# A nanobody against a thioredoxin domain-containing protein

The starting design is a nanobody (VHH) that rests on its target, a thioredoxin domain-containing protein from Pseudomonadota, using all three CDR loops and part of its framework. Every structure and binding outcome here comes from computation, not experiment.

Target sequence: MKTVNDASFQSDVIDASQRNPVVVCFAAEWSHPSQSAVASLEQMESSYAGRATFVTMDFDENQHTADRYGVSVMPGFVVFANSQPRDGWSGVYADTIREKLDQVIPRSSNTPSDAGDRPQRR

Starting design: QVQLQESGGGLVQAGGSLRLSCAASGYTFSINLTGWYRQAPGKEREFVAAIDRRSSATYADSVKGRFTISRDNAKNTVYLQMNSLKPEDTAVYYCAAYTFKSGFKDYWGQGTQVTVSS

Predicted complex (target, then binder):
Amino acid sequence: MKTVNDASFQSDVIDASQRNPVVVCFAAEWSHPSQSAVASLEQMESSYAGRATFVTMDFDENQHTADRYGVSVMPGFVVFANSQPRDGWSGVYADTIREKLDQVIPRSSNTPSDAGDRPQRR
Amino acid sequence: QVQLQESGGGLVQAGGSLRLSCAASGYTFSINLTGWYRQAPGKEREFVAAIDRRSSATYADSVKGRFTISRDNAKNTVYLQMNSLKPEDTAVYYCAAYTFKSGFKDYWGQGTQVTVSS
């Protein structure tokens, strides 16, 4: 799982989200729940191959990005797709992380184009 | 809860300038991030620029050095100053606002057409 910082955020998150959704997990050394969340994402990563990219950001080292996206509770999550924020949440226990990811990440392949699509479904 | 209105689009020759405005109304205190996106015919919508509550700005590589995003807190308005315009900048430009602290929500304006002739 790749570590991202303020300097690489544009390329590794915003731009990368044009290909697949990018899930950003903010974690801190002082937060056992956030360290547990990172470990859980590492175990899940292969299940989402081709459907999402998981990255981590250290909260203490990346306060500019954390503040911009309203992250203050560890763990904090923000999801990007098509260079846009799509969702965000915080404070979930590790055992509910998969449920949250499945709510915001499309199934293993994109549905063929259909009429009436909403912008958020990309 | 939040309404966005874009203005300032139009027809301009290559090398020219335009300033777009995004006026926000409603619960504007909740907005964490405001951005500009554009969509050319037959293409996907792409990121242009964004500005946060601390007035820190980010830009797509394709517009760096030519476009400047700014905000006027007193008017609840975000601006996109577009200089050195090129035909490939032709698109509908959309303003979007994002809230995170009270749960994630996004808000979109109706768009404003920018046409750059050669």
């Amino acid at each position: 799982m790749k570590t991202v910082n303020d300097a690489s955020f544009q390329s590794d998150v915003i731009d990368a989200s044009q290909r697949n959704p990018v899930v950003v997990c903010f974690a801190a050394e002082w937060s056992h729940p956030s360290q547990s969340a990172v470990a859980s994402l590492e175990q899940m990563e292969s299940s989402y191959a081709g459907r999402a990219t998981f990255v981590t950001m250290d909260f203490d080292e990346n306060q500019h990005t954390a503040d911009r996206y309203g992250v203050s509770v560890m763990p904090g999550f923000v999801v990007f797709a098509n260079s846009q924020p799509r969702d965000g949440w915080s404070g979930v226990y590790a055992d509910t992380i998969r449920e949250k990811l499945d709510q915001v990440i499309p199934r293993s392949s994109n549905t063929p184009s259909d009429a009436g699509d909403r912008p958020q479904r990309r | 809860q939040v309404q966005l209105q874009e203005s300032g689009g139009g027809l301009v020759q290559a090398g020219g300038s335009l300033r777009l405005s995004c006026a926000a109304s409603g619960y504007t205190f909740s907005i964490n991030l405001t951005g500009w996106y554009r969509q050319a015919p037959g293409k996907e919508r792409e990121f242009v620029a964004a500005i946060d509550r601390r007035s820190s700005a980010t830009y797509a590589d394709s517009v760096k050095g030519r476009f400047t995003i700014s905000r006027d807190n007193a008017k609840n308005t975000v601006y996109l100053q577009m200089n050195s315009l090129k035909p490939e900048d032709t698109a509908v430009y959309y303003c979007a606002a994002y809230t995170f602290k009270s749960g994630f929500k996004d808000y979109w304006g109706q768009g404003t057409q920018v046409t750059v002739s050669s």

Numbering is sequential along each chain and follows no antibody scheme.

On the target's helical patch, binder Leu33 lies against Arg68 and Tyr69, while binder Asp52 and Arg54 form salt bridges with target Arg68 and Asp67, respectively. The target strand from Gln84 to Asp87 meets the binder's aromatic rings: Tyr98, Phe100 and Phe104 from CDR3, and Tyr37 and Trp108 from the framework.

Each candidate is built from, and compared with, the best design so far, called the reference.

## CDR3 and the target strand

The first candidate carries Tyr98→Phe, and predicted affinity for the target improves. Without its hydroxyl, the ring keeps its contact with target Pro85 and adds Gln84, suggesting that a less polar ring suits this spot. Elsewhere, binder Leu33 leaves target Tyr69, and binder Ser56 trades its hydrogen bond to target His64 and its backbone bond with Arg68 for a different hydrogen bond to Arg68. This candidate becomes the reference.

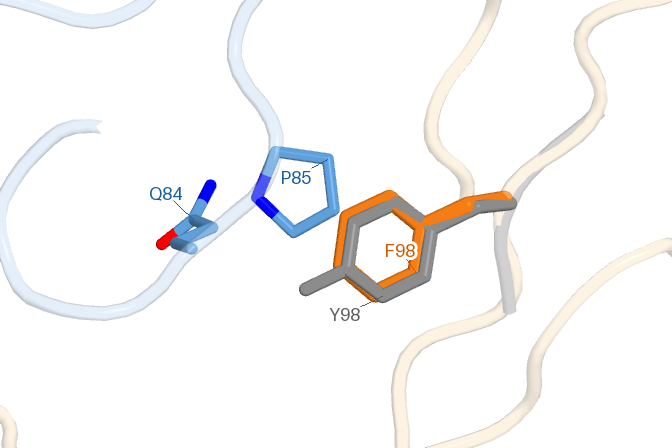
Tyr98→Phe beside target Gln84 and Pro85, with the old side chain gray, the new one orange and target residues blue. These views use one predicted model apiece and draw its polar contacts as dashes; the text goes by what most predictions agree on, which may be fewer bonds.

With Phe104→Asp, the candidate is predicted to rank far below the reference as a binder. Phenylalanine covers target Pro85, Arg86 and Asp87, whereas the aspartate variant has no reliable modelled placement. A short carboxylate probably cannot replace the ring's surface, and it may repel target Asp87.

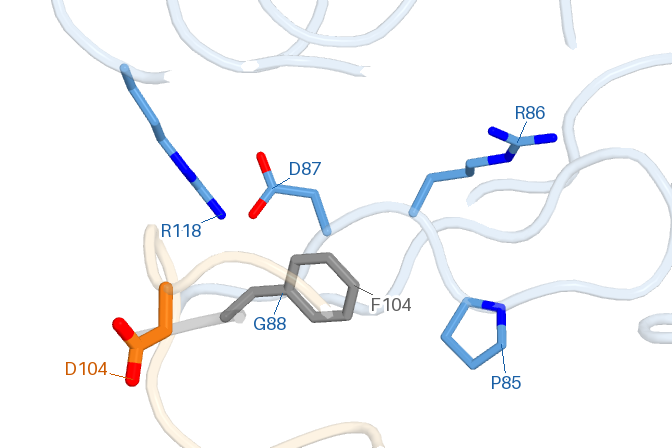
Phe104→Asp, overlaid on the reference pose, near target Pro85, Arg86 and Asp87.

Given Phe100→Glu/Phe104→Asp, binding is expected to fall far short of the reference. Both rings give way to acids, including the one at 100 that lies on target Tyr69 and Pro85, and no dependable pose emerges. Since Asp104 is already very damaging alone, the effect of Glu100 remains unknown.

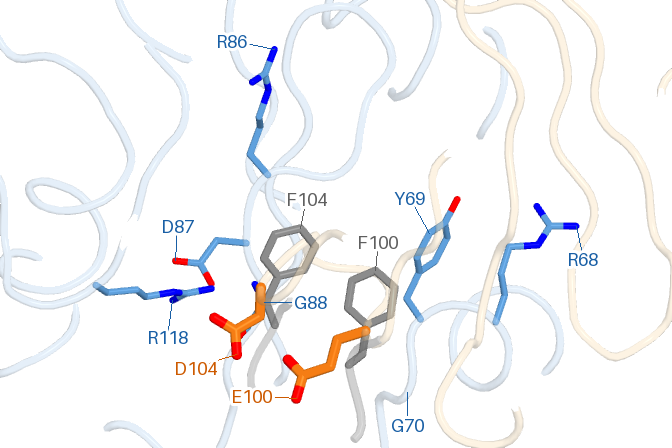
Phe100→Glu/Phe104→Asp, overlaid on the reference pose, near target Arg68, Tyr69, Arg86 and Asp87.

## CDR1 beside the helix

The next substitution is Asn32→Arg, and predicted affinity worsens sharply. The asparagine only grazes target Asp67, Arg68 and Gly70, yet with arginine the binder cannot be placed with confidence. A long, positive side chain may crowd this edge or repel target Arg68.

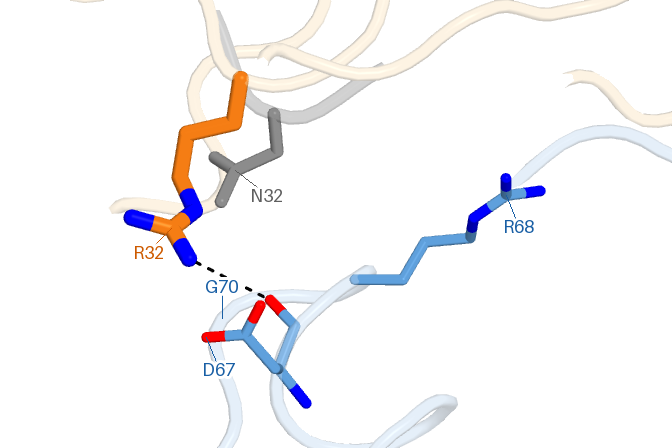
Asn32→Arg beside target Asp67, Arg68 and Gly70.

With Asn32→Leu, modelled binding ranks far below that of the reference. Leucine brushes target Arg68, Tyr69 and Gly70, and binder Thr58 even gains a hydrogen bond to target Arg68. These contacts do not explain the loss.

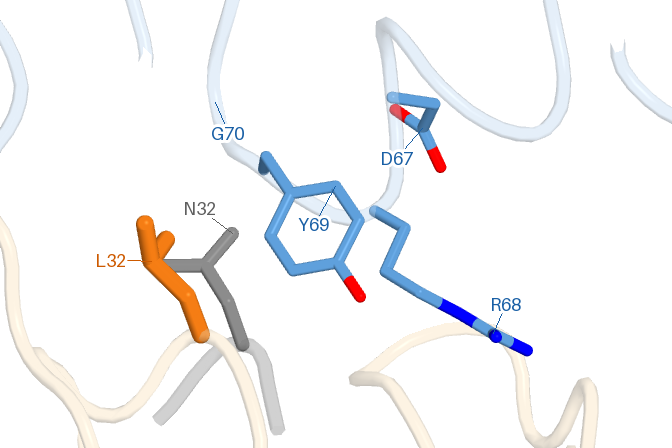
Asn32→Leu beside target Asp67 through Gly70.

Given Asn32→Tyr/Arg54→Lys, the candidate is expected to bind much less well than the reference. A bulky ring replaces the lightly touching asparagine, while lysine replaces the CDR2 arginine paired with target Asp67. The positive charge survives, but the pose becomes uncertain, and neither substitution can be blamed separately.

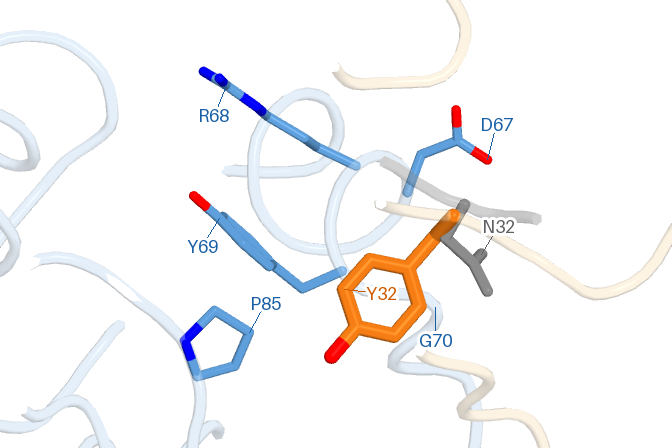
The Asn32→Tyr substitution with target Asp67 through Gly70 and Pro85.

## Position 104 on the strand

For Phe104→Ala, predicted affinity drops steeply. Only a methyl group remains where the ring covers target Pro85, Arg86 and Asp87, and no convincing pose results. Because alanine adds no charge, lost packing could also be enough to account for the aspartate result.

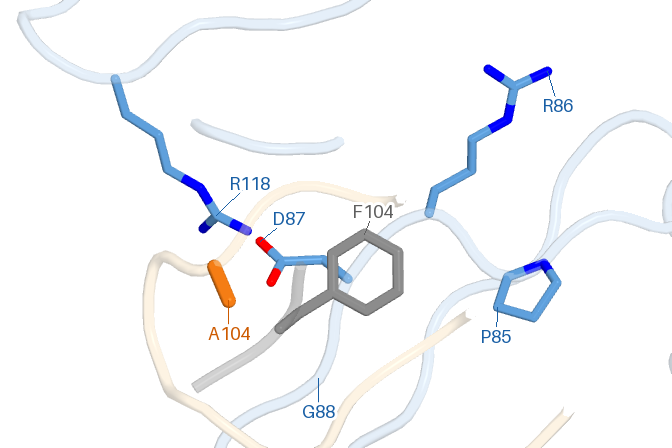
Phe104→Ala, overlaid on the reference pose, near target Pro85 through Gly88.

With Phe104→Tyr, computed binding ranks far below that of the reference. Tyrosine keeps all three strand contacts and adds a hydrogen bond to the backbone of target Pro85, while binder Leu33 regains target Tyr69. Nothing in these contacts accounts for the decline, though taking the hydroxyl out of water may cost more than its bond returns.

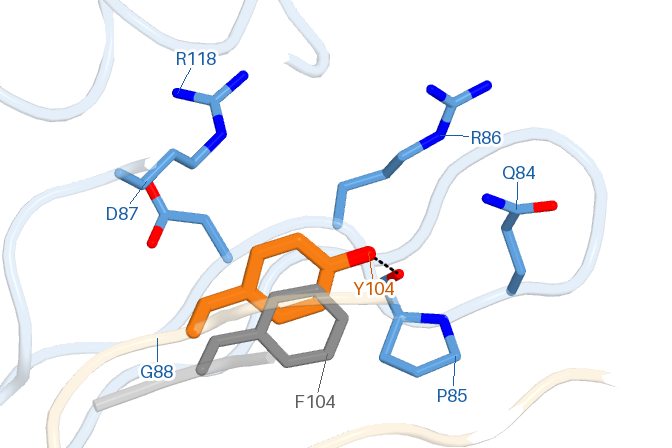
Phe104→Tyr beside target Gln84 through Gly88.

Given Phe104→Leu, binding is expected to fall well short of the reference. Leucine touches the same strand residues, and its backbone hydrogen-bonds to that of target Gly88. However, the pose shifts, binder Ser56 loses its bond to target Arg68, and binder Phe98 leaves target Gln84. Hydrophobicity apparently cannot stand in for a flat ring.

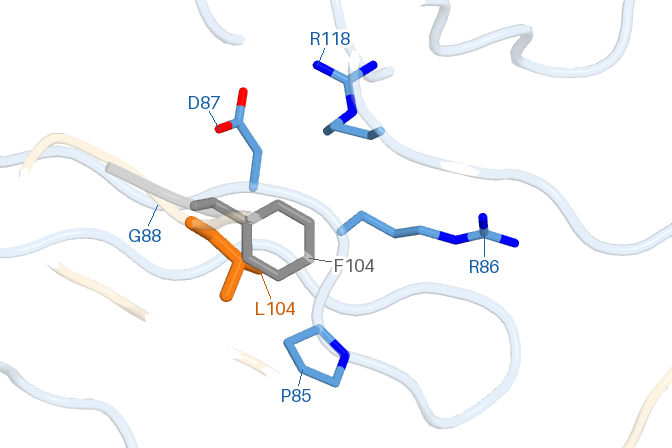
Phe104→Leu beside target Pro85 through Gly88.

## The loops across helix and strand

In CDR2, Arg54→Tyr leaves predicted affinity about the same. The salt bridge to target Asp67 becomes a hydrogen bond and packing against that residue, so engaging it seems possible without a positive charge. The reference keeps arginine.

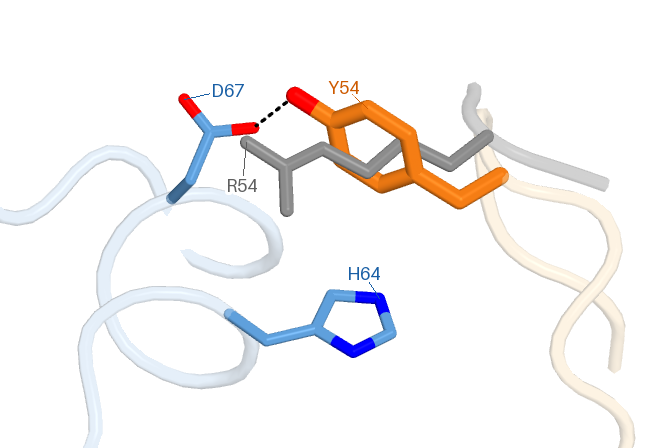
Arg54→Tyr beside target His64 and Asp67.

With Phe104→Trp, the candidate is predicted to rank below the reference as a binder. The larger ring retains the strand contacts and reaches target Val78 and Gly88. In the shifted pose, binder Leu33 gains target Tyr69, and binder Ser56 and Phe100 make new contacts with target Arg68, but binder Phe98 loses target Gln84. The decline is milder than for the earlier replacements at 104, yet the extra contacts apparently do not compensate for the altered fit.

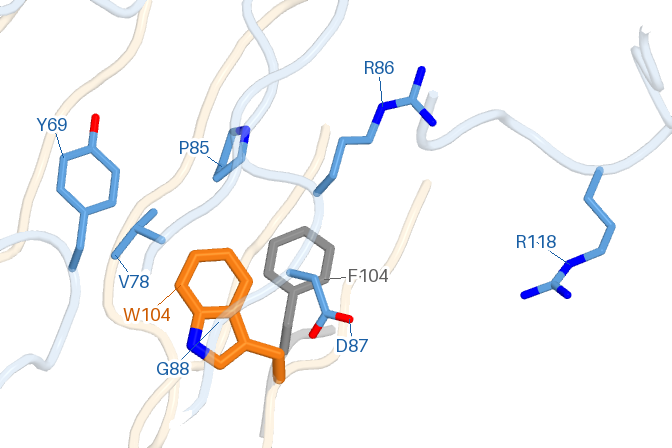
Phe104→Trp with target Val78 and Pro85 through Gly88.

Given Thr58→Lys/Phe104→Trp, expected binding falls far short of the reference, and the binder has no well-defined placement. The loss is greater than with tryptophan alone, which implicates lysine in this pairing. Binder Thr58 only skims target Gln10 and Arg68, and a long, positive replacement may sit poorly beside that arginine.

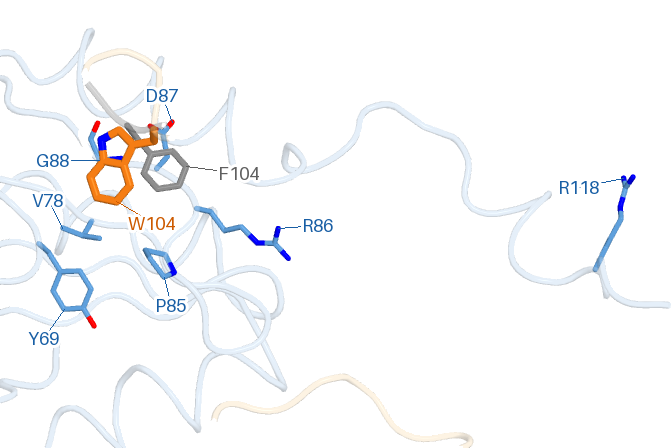
The Phe104→Trp half of the pair, with target Val78 and Pro85 through Gly88.

For Thr58→Gly, predicted affinity worsens greatly, and no trustworthy pose is found. Threonine's slight contact with target Gln10 and Arg68 hardly explains so large an effect. Glycine's flexibility may unsettle CDR2.

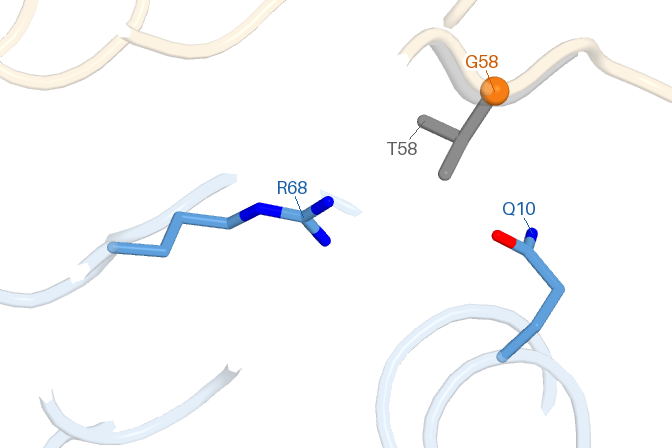
Thr58→Gly, overlaid on the reference pose, near target Gln10 and Arg68.

With Arg54→Ser, modelled binding ranks far below that of the reference. The salt bridge to target Asp67 disappears, and serine finds no lasting partner. The pose shifts: binder Phe47 and Phe98 leave target Ser83 and Gln84, binder Leu33 gains target Tyr69, and the hydrogen bonds to target Arg68 rearrange. Set beside the tyrosine result, this suggests that position 54 needs enough length to reach target Asp67.

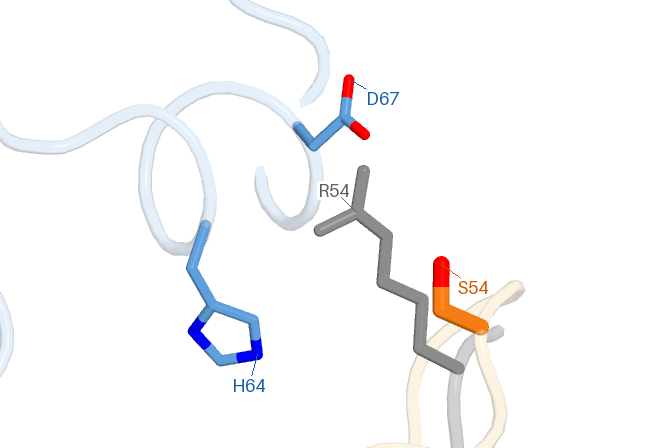
Arg54→Ser beside target His64 and Asp67.

Given Asn32→Asp/Ser56→Thr, the candidate is expected to surpass the reference in binding. Binder Asp32 only grazes target Arg68, though it preserves asparagine's size and offers a complementary charge. In CDR2, Thr56 rests against target His64 and replaces serine's hydrogen bond to target Arg68 with a backbone one.

The pose shifts as well. Binder Leu33 regains target Tyr69, binder Phe47 moves from target Ser83 to Gln10 and Ile14, and binder Phe98 releases target Gln84. The new charge, the added methyl group or both may help, but neither substitution is tested alone. Both carry into the new reference.

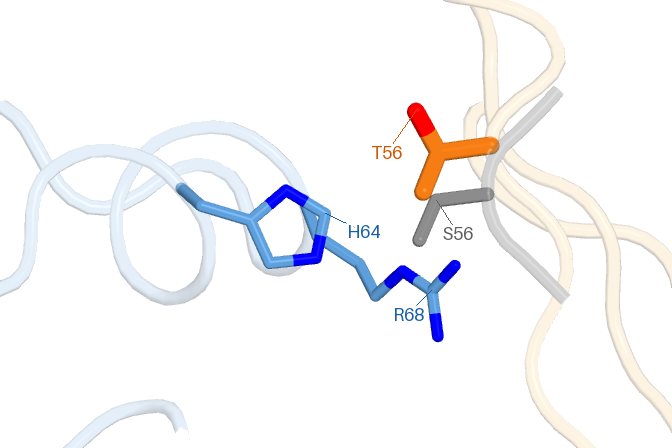
The Ser56→Thr substitution beside target His64 and Arg68.

For Leu33→Phe/Phe104→His, predicted affinity falls sharply. The pair enlarges the side chain lying on target Arg68 and Tyr69 and puts a smaller, polar ring in the position facing the strand. No reliable pose remains, and the two effects cannot be separated.

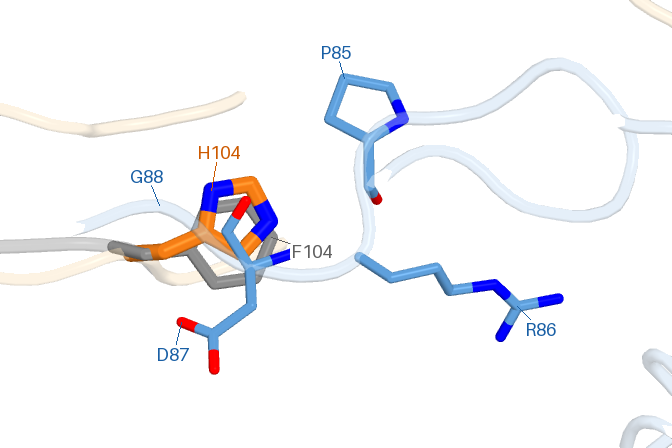
The Phe104→His substitution, overlaid on the reference pose, near target Pro85 through Gly88.

## The interface as a whole

The best design carries Asn32→Asp/Ser56→Thr/Tyr98→Phe. It is predicted to bind far better than the starting design, and its interface is modelled with confidence.

Final design: QVQLQESGGGLVQAGGSLRLSCAASGYTFSIDLTGWYRQAPGKEREFVAAIDRRSTATYADSVKGRFTISRDNAKNTVYLQMNSLKPEDTAVYYCAAFTFKSGFKDYWGQGTQVTVSS

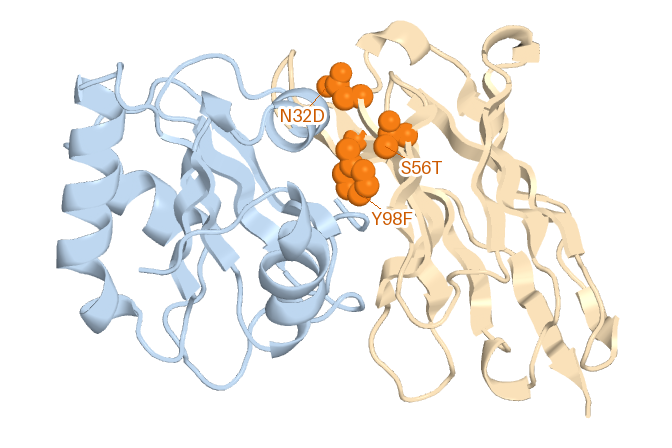
The final complex, with the target pale blue, the binder pale orange and the side chains that differ from the start as orange spheres.

Along the target strand, the predictions favor aromatic packing. Phenylalanines at binder positions 98, 100 and 104 surround target Pro85, while framework Tyr37, Arg45 and Trp108 meet target Gln84. Position 104 appears to need phenylalanine's particular shape and nonpolar ring, since every smaller, larger or more polar replacement tried fares worse.

At the helix, the predictions favor partners for the target's charges. Target Arg68 pairs with binder Asp52 and is flanked by binder Leu33, Thr56 and Thr58. Target Asp67 pairs with binder Arg54 and Lys101, and tyrosine at 54 does about as well as arginine where tested. Binder position 32 seems best kept small and polar or acidic.

The predictions argue against bulky or hydrophobic residues at binder position 32, a short side chain at 54, glycine and probably lysine at 58, and replacing Phe104 merely to gain contacts. Binder Asp61 remains close to the like charge of target Asp15, a possible weakness that no candidate tests.